# A nanobody against a ParB/Spo0J HTH domain-containing protein

The surface covered by this nanobody was mostly helical, with acidic and basic side chains set among hydrophobic ones. It belonged to a ParB/Spo0J HTH domain-containing protein from Candidatus Roizmanbacteria, and the sequence used may represent just one domain.

Target sequence: MSALPEVDRLADEIKGETDIVKKVKLLERLVSYDNIKLKEIAGRLGVKSSYICHLLRLRRIPEAVIDGYYAKNISLSHLFIISRLKDEDKILKAYERVLIESLSVKKTEELVRDILYGIKTQGDYLTPEEKAGFISRIKNLKKNIDLNIIQTRIKSKVVVEFKGNLEYTSKRLRGFLRLFESWK

Starting nanobody (VHH): QVQLQESGGGLVQPGGSLRLSCAASGFTGEYGRLSWVRQAPGEGREWVSDIRVFFDQPFYADSVKGRFTIARDNVKNTLYLLMDSLKSDDTAVYYCARKGRYGTPGEISAIDHWGQGTQVTVSS

Folding the sequences together gives this model.
């Protein structure tokens, strides 16, 4: 059983606090009670447990980066993203790159994902014109084929539909799959 | 005036435990770090652990992770280092230290105040 009056006072104070760094400090005090769980804290604050985890991650942020946030050199969204890095040195290096390259929130997220998971997200998508060109040429060569090309930063997917009866489509599918057997 | 005074050192068997304390007085800053740094005989100073003054966020050298725990008591203005699973190469003089606002973990050059040190000897 927690000390309800003190916990309720802290929760109300956190809800009213507009400065994110001060909010995290208050939250740190609240989580220091040994018998209160994150789920209970989230419930009292009216937020998801994941948001509480995101706030507490901001404790990783070096003072130089916090100063940069207050100076408006980076946004709160940038802080949340770079705080996913566990190493203070990596956070500081990511912060420096955000400043030097003027990285958007989206580009900062890509940078952090690359560091965390070792995934390279460089490169250009096929343009809409390139996709349409390939689709048109393939349809002109083979009737009853539909293509859909979907790209993300980490994979490319092609969906191929062969239309017709089962005998026809199975024949086409076998031919299509055999092309992959010879691919280097 | 910032003053740092260590205590709790001594002789201990390998695998043993020890708790170091550091009384910190004259310390009024809201930012910076309190640190443990050790120096073995004939060697340079080695950073052991930091704790941030504003957040109670600990940091550890790889050589002590999982074995040592840093903690603060803000009421008593006392810094602690709980040392478990002690090894012979943990033998050193252990210093309590303070880094300014912009010091980072492992950055000994950022230390602006030092204690007198306390001897820890792990004898096999």
């Amino acid at each position: 059983m927690s000390a309800l009056p003190e916990v309720d006072r802290l929760a109300d104070e956190i809800k009213g606090e507009t400065d994110i760094v001060k909010k995290v400090k208050l939250l740190e005090r609240l989580v220091s009670y040994d018998n209160i769980k994150l789920k209970e804290i989230a419930g009292r604050l009216g937020v998801k447990s994941s948001y509480i985890c995101h706030l507490l991650r901001l404790r990783r942020i070096p003072e130089a980066v916090i100063d940069g946030y207050y100076a408006k050199n980076i946004s709160l969204s940038h802080l949340f993203i770079i705080s996913r890095l566990k190493d203070e040195d990596k956070i500081l290096k990511a912060y420096e790159r955000v400043l030097i390259e003027s990285l958007s929130v989206k580009k900062t997220e890509e940078l952090v994902r690359d560091i965390l998971y070792g995934i390279k997200t460089q490169g250009d998508y096929l343009t809409p014109e390139e996709k349409a060109g390939f689709i048109s040429r393939i349809k002109n060569l083979k009737k009853n084929i539909d293509l859909n090309i979907i790209q993300t930063r980490i994979k490319s997917k092609v969906v191929v539909e062969f239309k017709g009866n089962l005998e026809y489509t199975s024949k086409r599918l076998r031919g299509f799959l055999r092309l992959f057997e010879s691919w280097k | 005036q910032v003053q740092l005074q260590e205590s709790g050192g001594g002789l201990v068997q390998p695998g043993g435990s020890l708790r170091l304390s550091c009384a910190a007085s004259g310390f009024t800053g809201e930012y910076g770090r309190l640190s443990w740094v050790r120096q073995a005989p004939g060697e340079g100073r080695e950073w052991v652990s930091d704790i941030r003054v504003f957040f109670d966020q600990p940091f550890y050298a790889d050589s002590v992770k999982g074995r040592f725990t840093i903690a603060r008591d803000n009421v008593k203005n006392t810094l602690y280092l709980l040392m478990d699973s002690l090894k012979s190469d943990d033998t050193a003089v252990y210093y309590c230290a303070r880094k300014g606002r912009y010091g980072t973990p492992g950055e000994i050059s950022a230390i602006d105040h030092w204690g007198q040190g306390t001897q820890v000897t792990v004898s096999s």

All structures and effects on binding described here were computed, and none was measured. Each design made a substitution in the working design, meaning the best one so far, and was compared with it. Residues are numbered sequentially along each chain, without an antibody numbering scheme.

## CDR2 and CDR3 facing the target's Lys25 and Asp67

F54L replaced a CDR2 phenylalanine that lay against the target's Val21 and Lys25 and made a backbone hydrogen bond to Lys25. The substitution was expected to help, and it entered the working design. Leu54 only grazed the target's Val21, Lys25, Glu63 and Ile66, while the binder's Glu30 gained a salt bridge to Lys25. A smaller side chain may have let the neighboring loops settle more favorably.

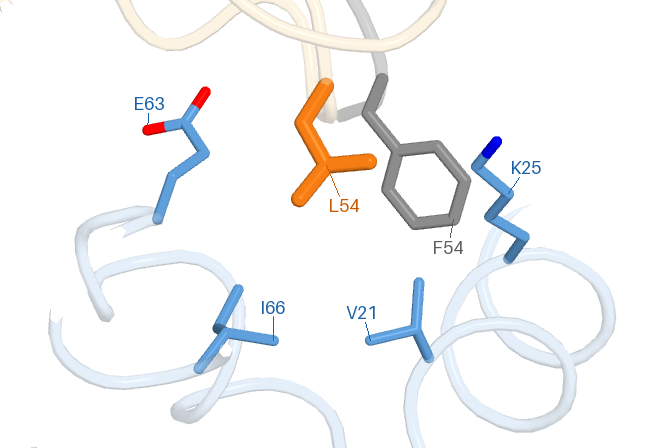
F54L, with the old side chain in gray, the new one in orange, and target residues Val21, Lys25, Glu63 and Ile66 in blue. Throughout, dashed lines are the polar contacts of just the one model drawn; only those that persist from model to model count as bonds in the text.

R101P changed a CDR3 arginine that rested on the target's Glu63 and formed a salt bridge with Asp67. This was expected to hurt badly. The binder could no longer be placed reliably on the target. Losing a positive charge beside acidic residues was a likely cause, and proline may also have strained the loop.

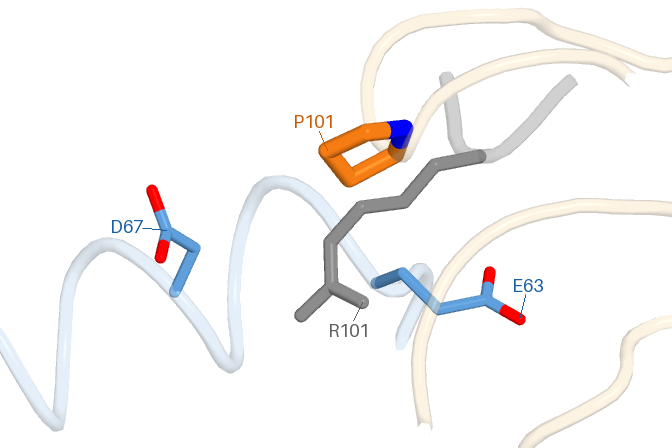
R101P beside the target's Glu63 and Asp67.

R101H exchanged the same arginine, with its contacts to the target's Glu63 and Asp67, for histidine. It too was expected to hurt severely, and no dependable binding geometry emerged. Histidine leaves the backbone freer than proline but is short and mostly neutral, which pointed toward a need for arginine's charge or reach.

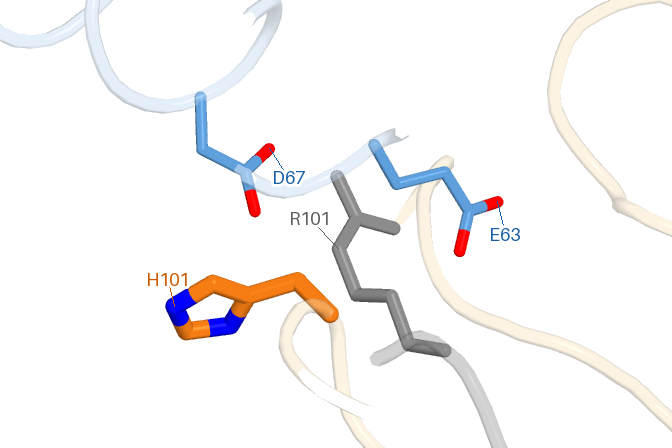
R101H with target residues Glu63 and Asp67.

L54I swapped the leucine that brushed the target's Val21, Lys25, Glu63 and Ile66 for its isomer. The swap was expected to hurt, and Leu54 stayed. The binder's placement was uncertain, but isoleucine branches closer to the backbone and may have fitted the loop less well.

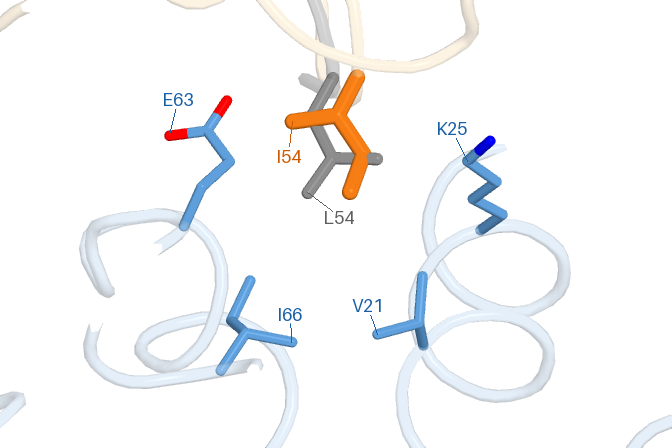
L54I among the target's Val21, Lys25, Glu63 and Ile66.

R101Y put tyrosine in place of the arginine that met the target's Glu63 and Asp67. The change was expected to hurt greatly and left the arrangement of the complex unresolved. A large side chain capable of hydrogen bonding was apparently insufficient. All three replacements were consistent with a need for a long, positively charged residue, and Arg101 was retained.

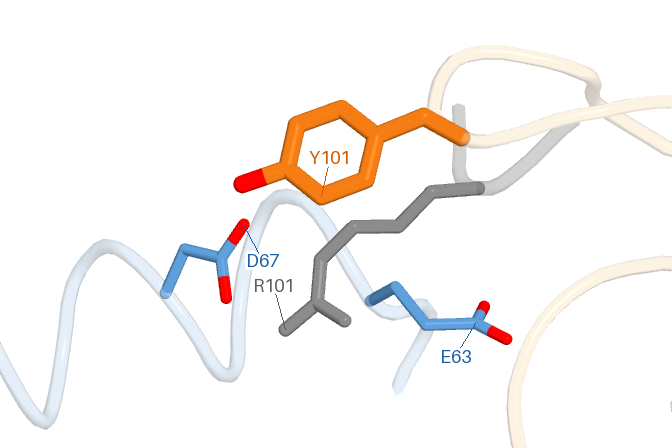
R101Y laid onto the earlier design's pose, near the target's Glu63 and Asp67.

F55H altered the CDR2 ring that sat against the target's Val24, Lys25, Glu28 and Arg59. Histidine was expected to hurt considerably, and the design had no well-defined position on the target. Lysine, glutamate and arginine carry their charges on hydrocarbon stems, so together with valine they probably offered a surface better suited to a nonpolar ring.

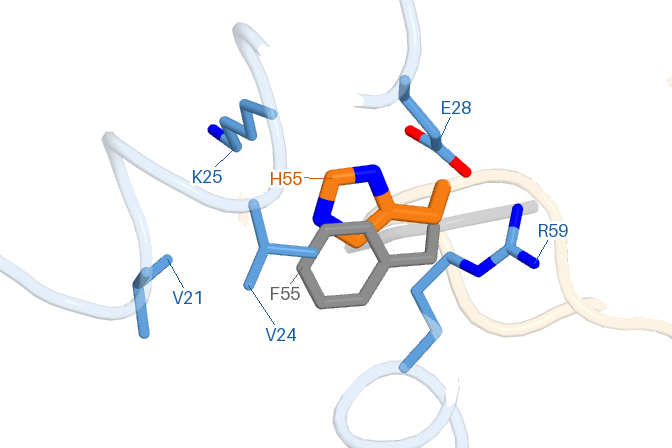
F55H laid onto the earlier design's pose, with target residues Val21, Val24, Lys25, Glu28 and Arg59.

## The edge at the target's Glu88

R33M replaced a CDR1 arginine that formed a salt bridge with the target's Glu88. This substitution was expected to help and was carried forward. Met33 had no consistent contact with the target. Elsewhere, the binder's Leu54 gained a backbone hydrogen bond to target Lys25, while its Glu30 lost the salt bridge to that lysine. The binder's Arg52 also lost its hydrogen bonds to the target backbone at Arg59 and Ile61. These shifts suggested that the interface had resettled, but did not clearly explain the gain.

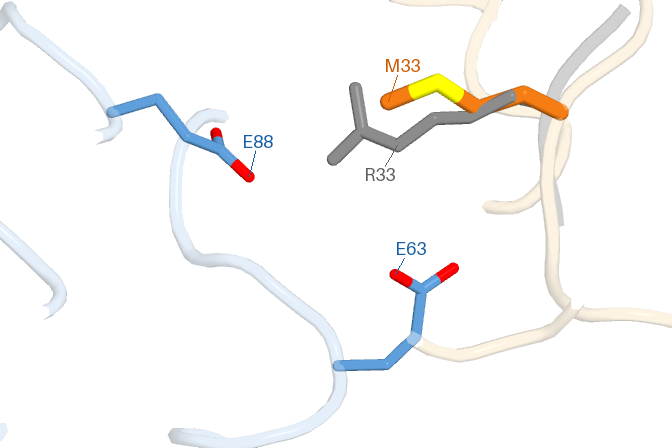
R33M near the target's Glu63 and Glu88.

P105S changed a CDR3 proline that leaned on the target's Glu88. Serine was expected to help, and it joined the working design. Ser105 hydrogen-bonded to Glu88 through both backbone and side chain. This was a plausible source of the benefit, since proline has neither a backbone NH nor a hydroxyl to offer a carboxylate. The binder's Arg52 also gained packing against target Ile61, as did its Leu54 against Val21 and Glu63. In exchange, the binder's Tyr31 and Gly32 lost contacts with Glu63, and its Tyr102 lost a hydrogen bond to target Asp67.

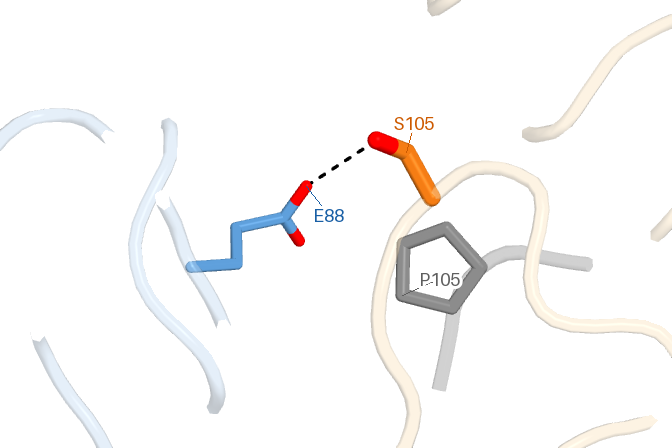
P105S beside the target's Glu88.

## CDR1 and CDR2 around the target's Glu63

Y31R replaced a CDR1 tyrosine that, at this stage, had no stable contact with the target. It was expected neither to help nor to hurt, so Tyr31 remained. Arg31 lay against the target's Glu63 and Asp67 and formed a salt bridge with the latter, while the binder's Gly32, Arg52 and Arg101 also gained contacts. The cost of ordering a flexible arginine and removing its surrounding water may have offset these additions.

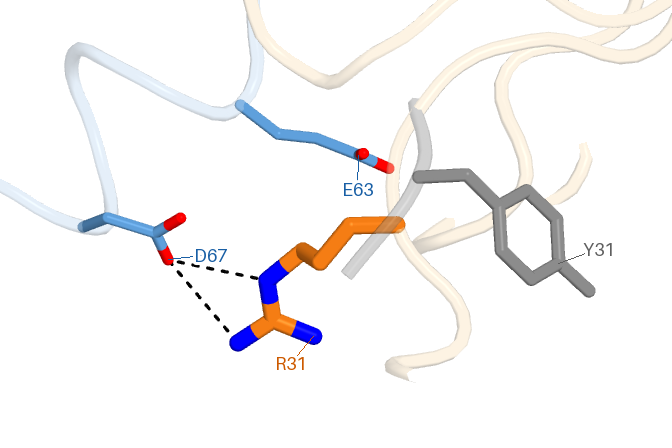
Y31R with the target's Glu63 and Asp67, the old binder laid onto the new pose.

R52T shortened a CDR2 arginine that ran along the target's Arg60, Ile61, Pro62 and Glu63 and formed salt bridges with Glu63 and Glu88. The substitution was expected to help and became part of the working design. Thr52 made only glancing contact with target Arg59 and Glu63. The binder's Tyr31 now rested on the target's Glu63, Ile66 and Asp67, while its Arg101 lost packing and a backbone hydrogen bond with Glu63. Removing a bulky positive residue near the target's Arg59 and Arg60 may have eased crowding or repulsion.

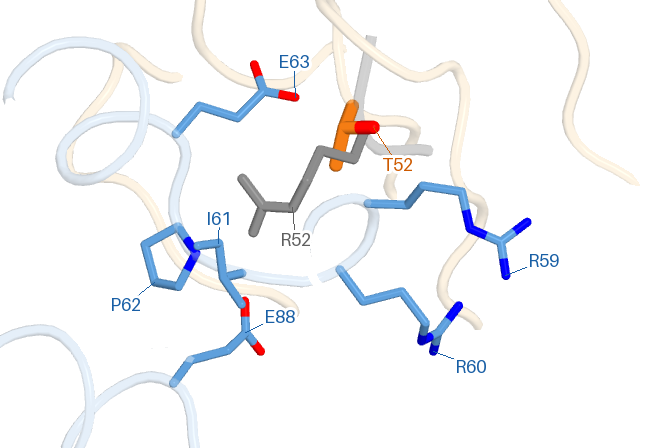
R52T with target residues Arg59, Arg60, Ile61, Pro62, Glu63 and Glu88.

F55Y added a hydroxyl to the ring then nestled among the target's Val21, Val24, Lys25, Leu58 and Arg59. That addition was expected to hurt sharply, and no trustworthy bound arrangement was found. As with histidine, a polar group seemed poorly tolerated in this hydrophobic patch, and tyrosine's extra length may have added crowding. Phe55 was kept.

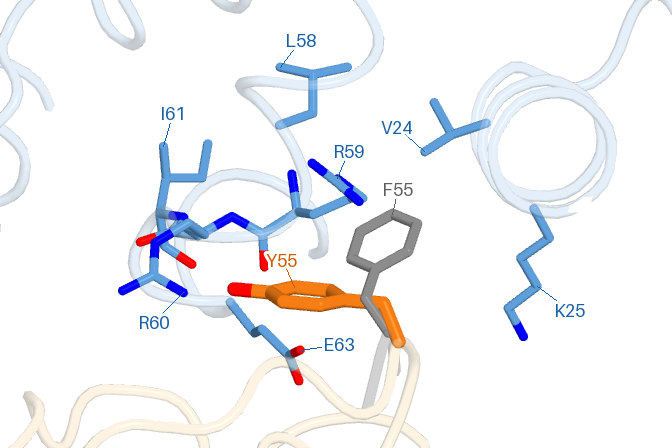
F55Y laid onto the earlier design's pose, with target residues including Val24, Lys25, Leu58 and Arg59.

V53L enlarged a CDR2 valine that only skimmed the target's Glu63. It was expected to make little difference and was not adopted. Leu53 touched Glu63 just as lightly, so the extra carbon apparently found nothing useful to pack against.

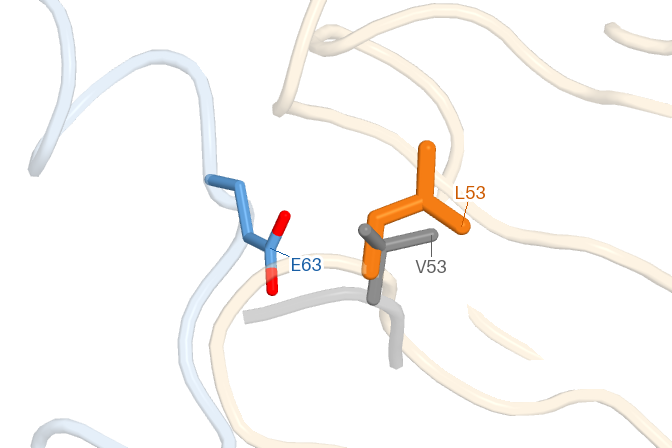
V53L near the target's Glu63.

V53M gave the same position, still in faint contact with target Glu63, a longer and more flexible side chain. No appreciable change in binding was expected, and Val53 stayed. Methionine also merely brushed Glu63, suggesting that this side chain lay largely outside the interface.

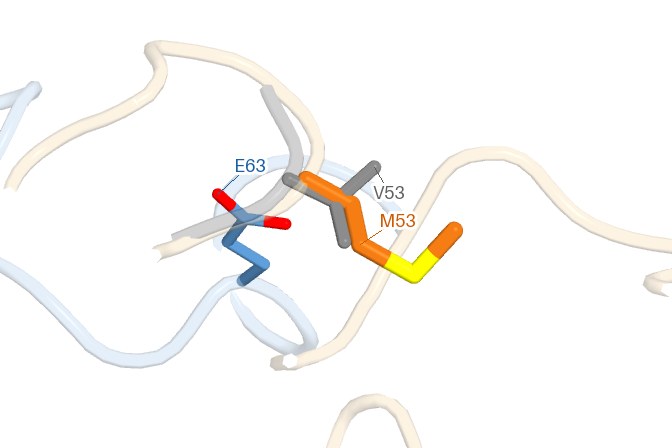
V53M alongside target residue Glu63.

## Packing across CDR2 and CDR3

F59N replaced a CDR2 phenylalanine that lay against the target's Arg60. Asparagine was expected to hurt and was set aside. Asn59 scarcely reached Arg60. An aromatic face can pair favorably with an arginine's flat charged group or its stem, and the small amide probably could not supply that surface.

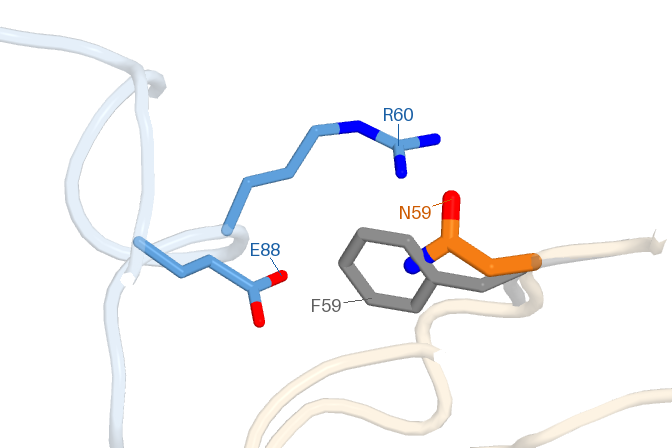
F59N with the target's Arg60 and Glu88.

Y102V changed the CDR3 tyrosine that rested against the target's Ala64 and Leu92. This was expected to hurt a great deal. The binder's position became uncertain, so no new contacts could be assigned. Valine kept hydrophobic character but lacked the reach and hydroxyl-bearing ring that the site may have required.

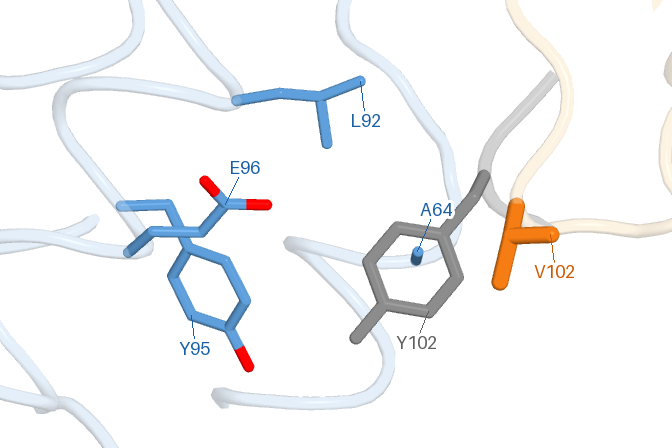
Y102V near target residues Ala64, Leu92, Tyr95 and Glu96.

L54I was tried again in the updated working design, where Leu54 packed against the target's Val21, Glu63 and Ile66 and made backbone hydrogen bonds to Lys25 and Glu63. Once more it was expected to hurt, and leucine was retained. Ile54 kept all the same contacts, so they did not explain the difference. A less comfortable fit for a side chain branched near the backbone remained a possible reason.

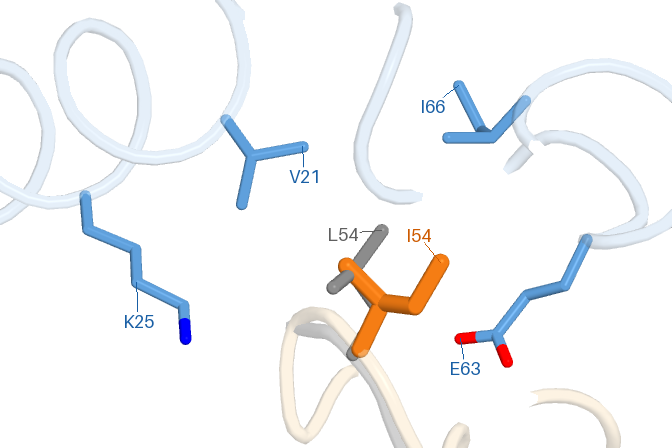
L54I in the updated design, with the target's Val21, Lys25, Glu63 and Ile66.

Y102F removed the hydroxyl from the tyrosine lying against the target's Ala64 and Leu92. The loss was expected to hurt severely, and the complex could not be modelled with confidence. Together with the valine result, this implied that the hydroxyl mattered. The working design showed no hydrogen bond from it to the target, so its role remained unexplained. Tyr102 stayed.

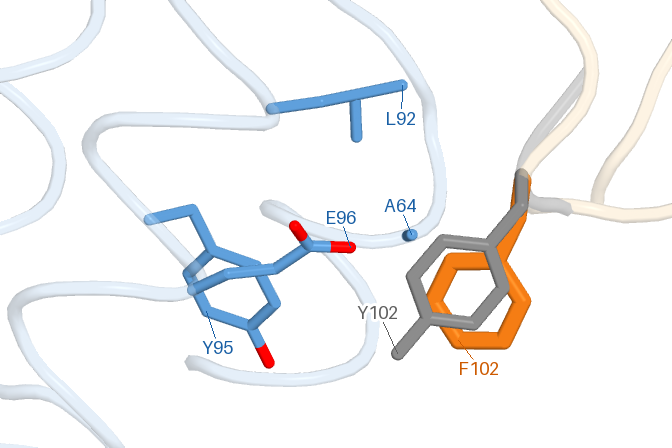
Y102F laid onto the earlier design's pose, near the target's Ala64, Leu92, Tyr95 and Glu96.

V53H put a polar ring in place of the valine that grazed the target's Glu63. The expected effect was roughly neutral, and the working design was unchanged. His53 likewise made only light contact with Glu63. The binder's Arg101 gained packing and a salt bridge with that glutamate, while its Tyr31 lost contact with target Glu63, Ile66 and Asp67. These changes may have cancelled out.

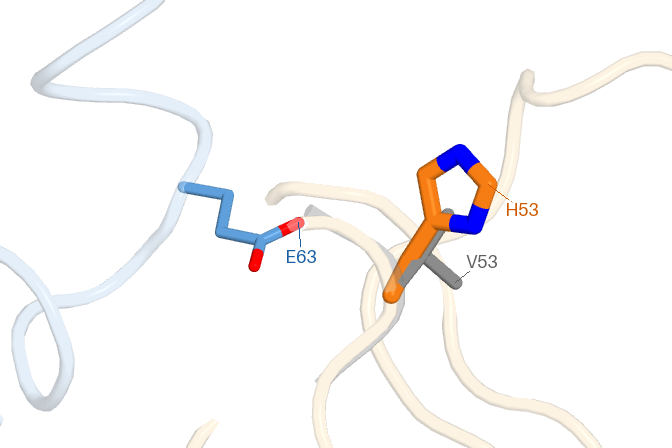
V53H beside the target's Glu63.

## The whole interface

The best design overall carried R33M/R52T/F54L/P105S. Together, these substitutions were expected to help greatly relative to the starting nanobody, although the interface was predicted with only moderate confidence.

Final sequence: QVQLQESGGGLVQPGGSLRLSCAASGFTGEYGMLSWVRQAPGEGREWVSDITVLFDQPFYADSVKGRFTIARDNVKNTLYLLMDSLKSDDTAVYYCARKGRYGTSGEISAIDHWGQGTQVTVSS

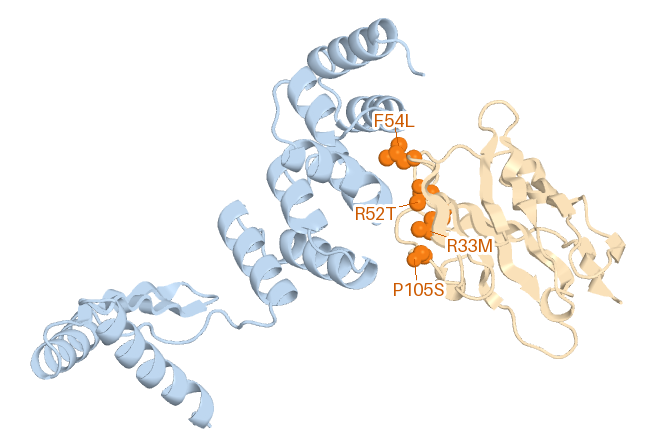
The final complex, with the target in pale blue, the binder in pale orange, and the side chains changed by R33M/R52T/F54L/P105S as orange spheres.

In CDR2, the predictions favored nonpolar side chains of particular shapes. Phe55 covered the target's patch around Val21, Val24 and Leu58, where the more polar histidine and tyrosine were strongly disfavored. Leucine at binder position 54, against target Val21, Glu63 and Ile66, was preferred to phenylalanine or isoleucine. At binder position 59, phenylalanine suited the target's Arg60 better than asparagine did.

In CDR3, they favored the long, positive Arg101 opposite the target's Asp67, and Tyr102, hydroxyl included, against target Ala64 and Leu92. Every replacement tried at either position was expected to hurt greatly. At binder position 105, a hydrogen-bond donor, serine, suited the target's Glu88 better than proline. The binder's Tyr31, Gly32, Gln57 and Thr104 completed the interface; the first tolerated arginine in an earlier design, and the others were never varied.

The predictions did not reward salt bridges for their own sake. Uncharged residues were preferred to arginine at binder positions 33 and 52, and neither added charge at 31 nor added bulk at 53 brought a gain. What they favored was well-fitted packing and hydrogen bonding, with a positive charge kept at binder position 101.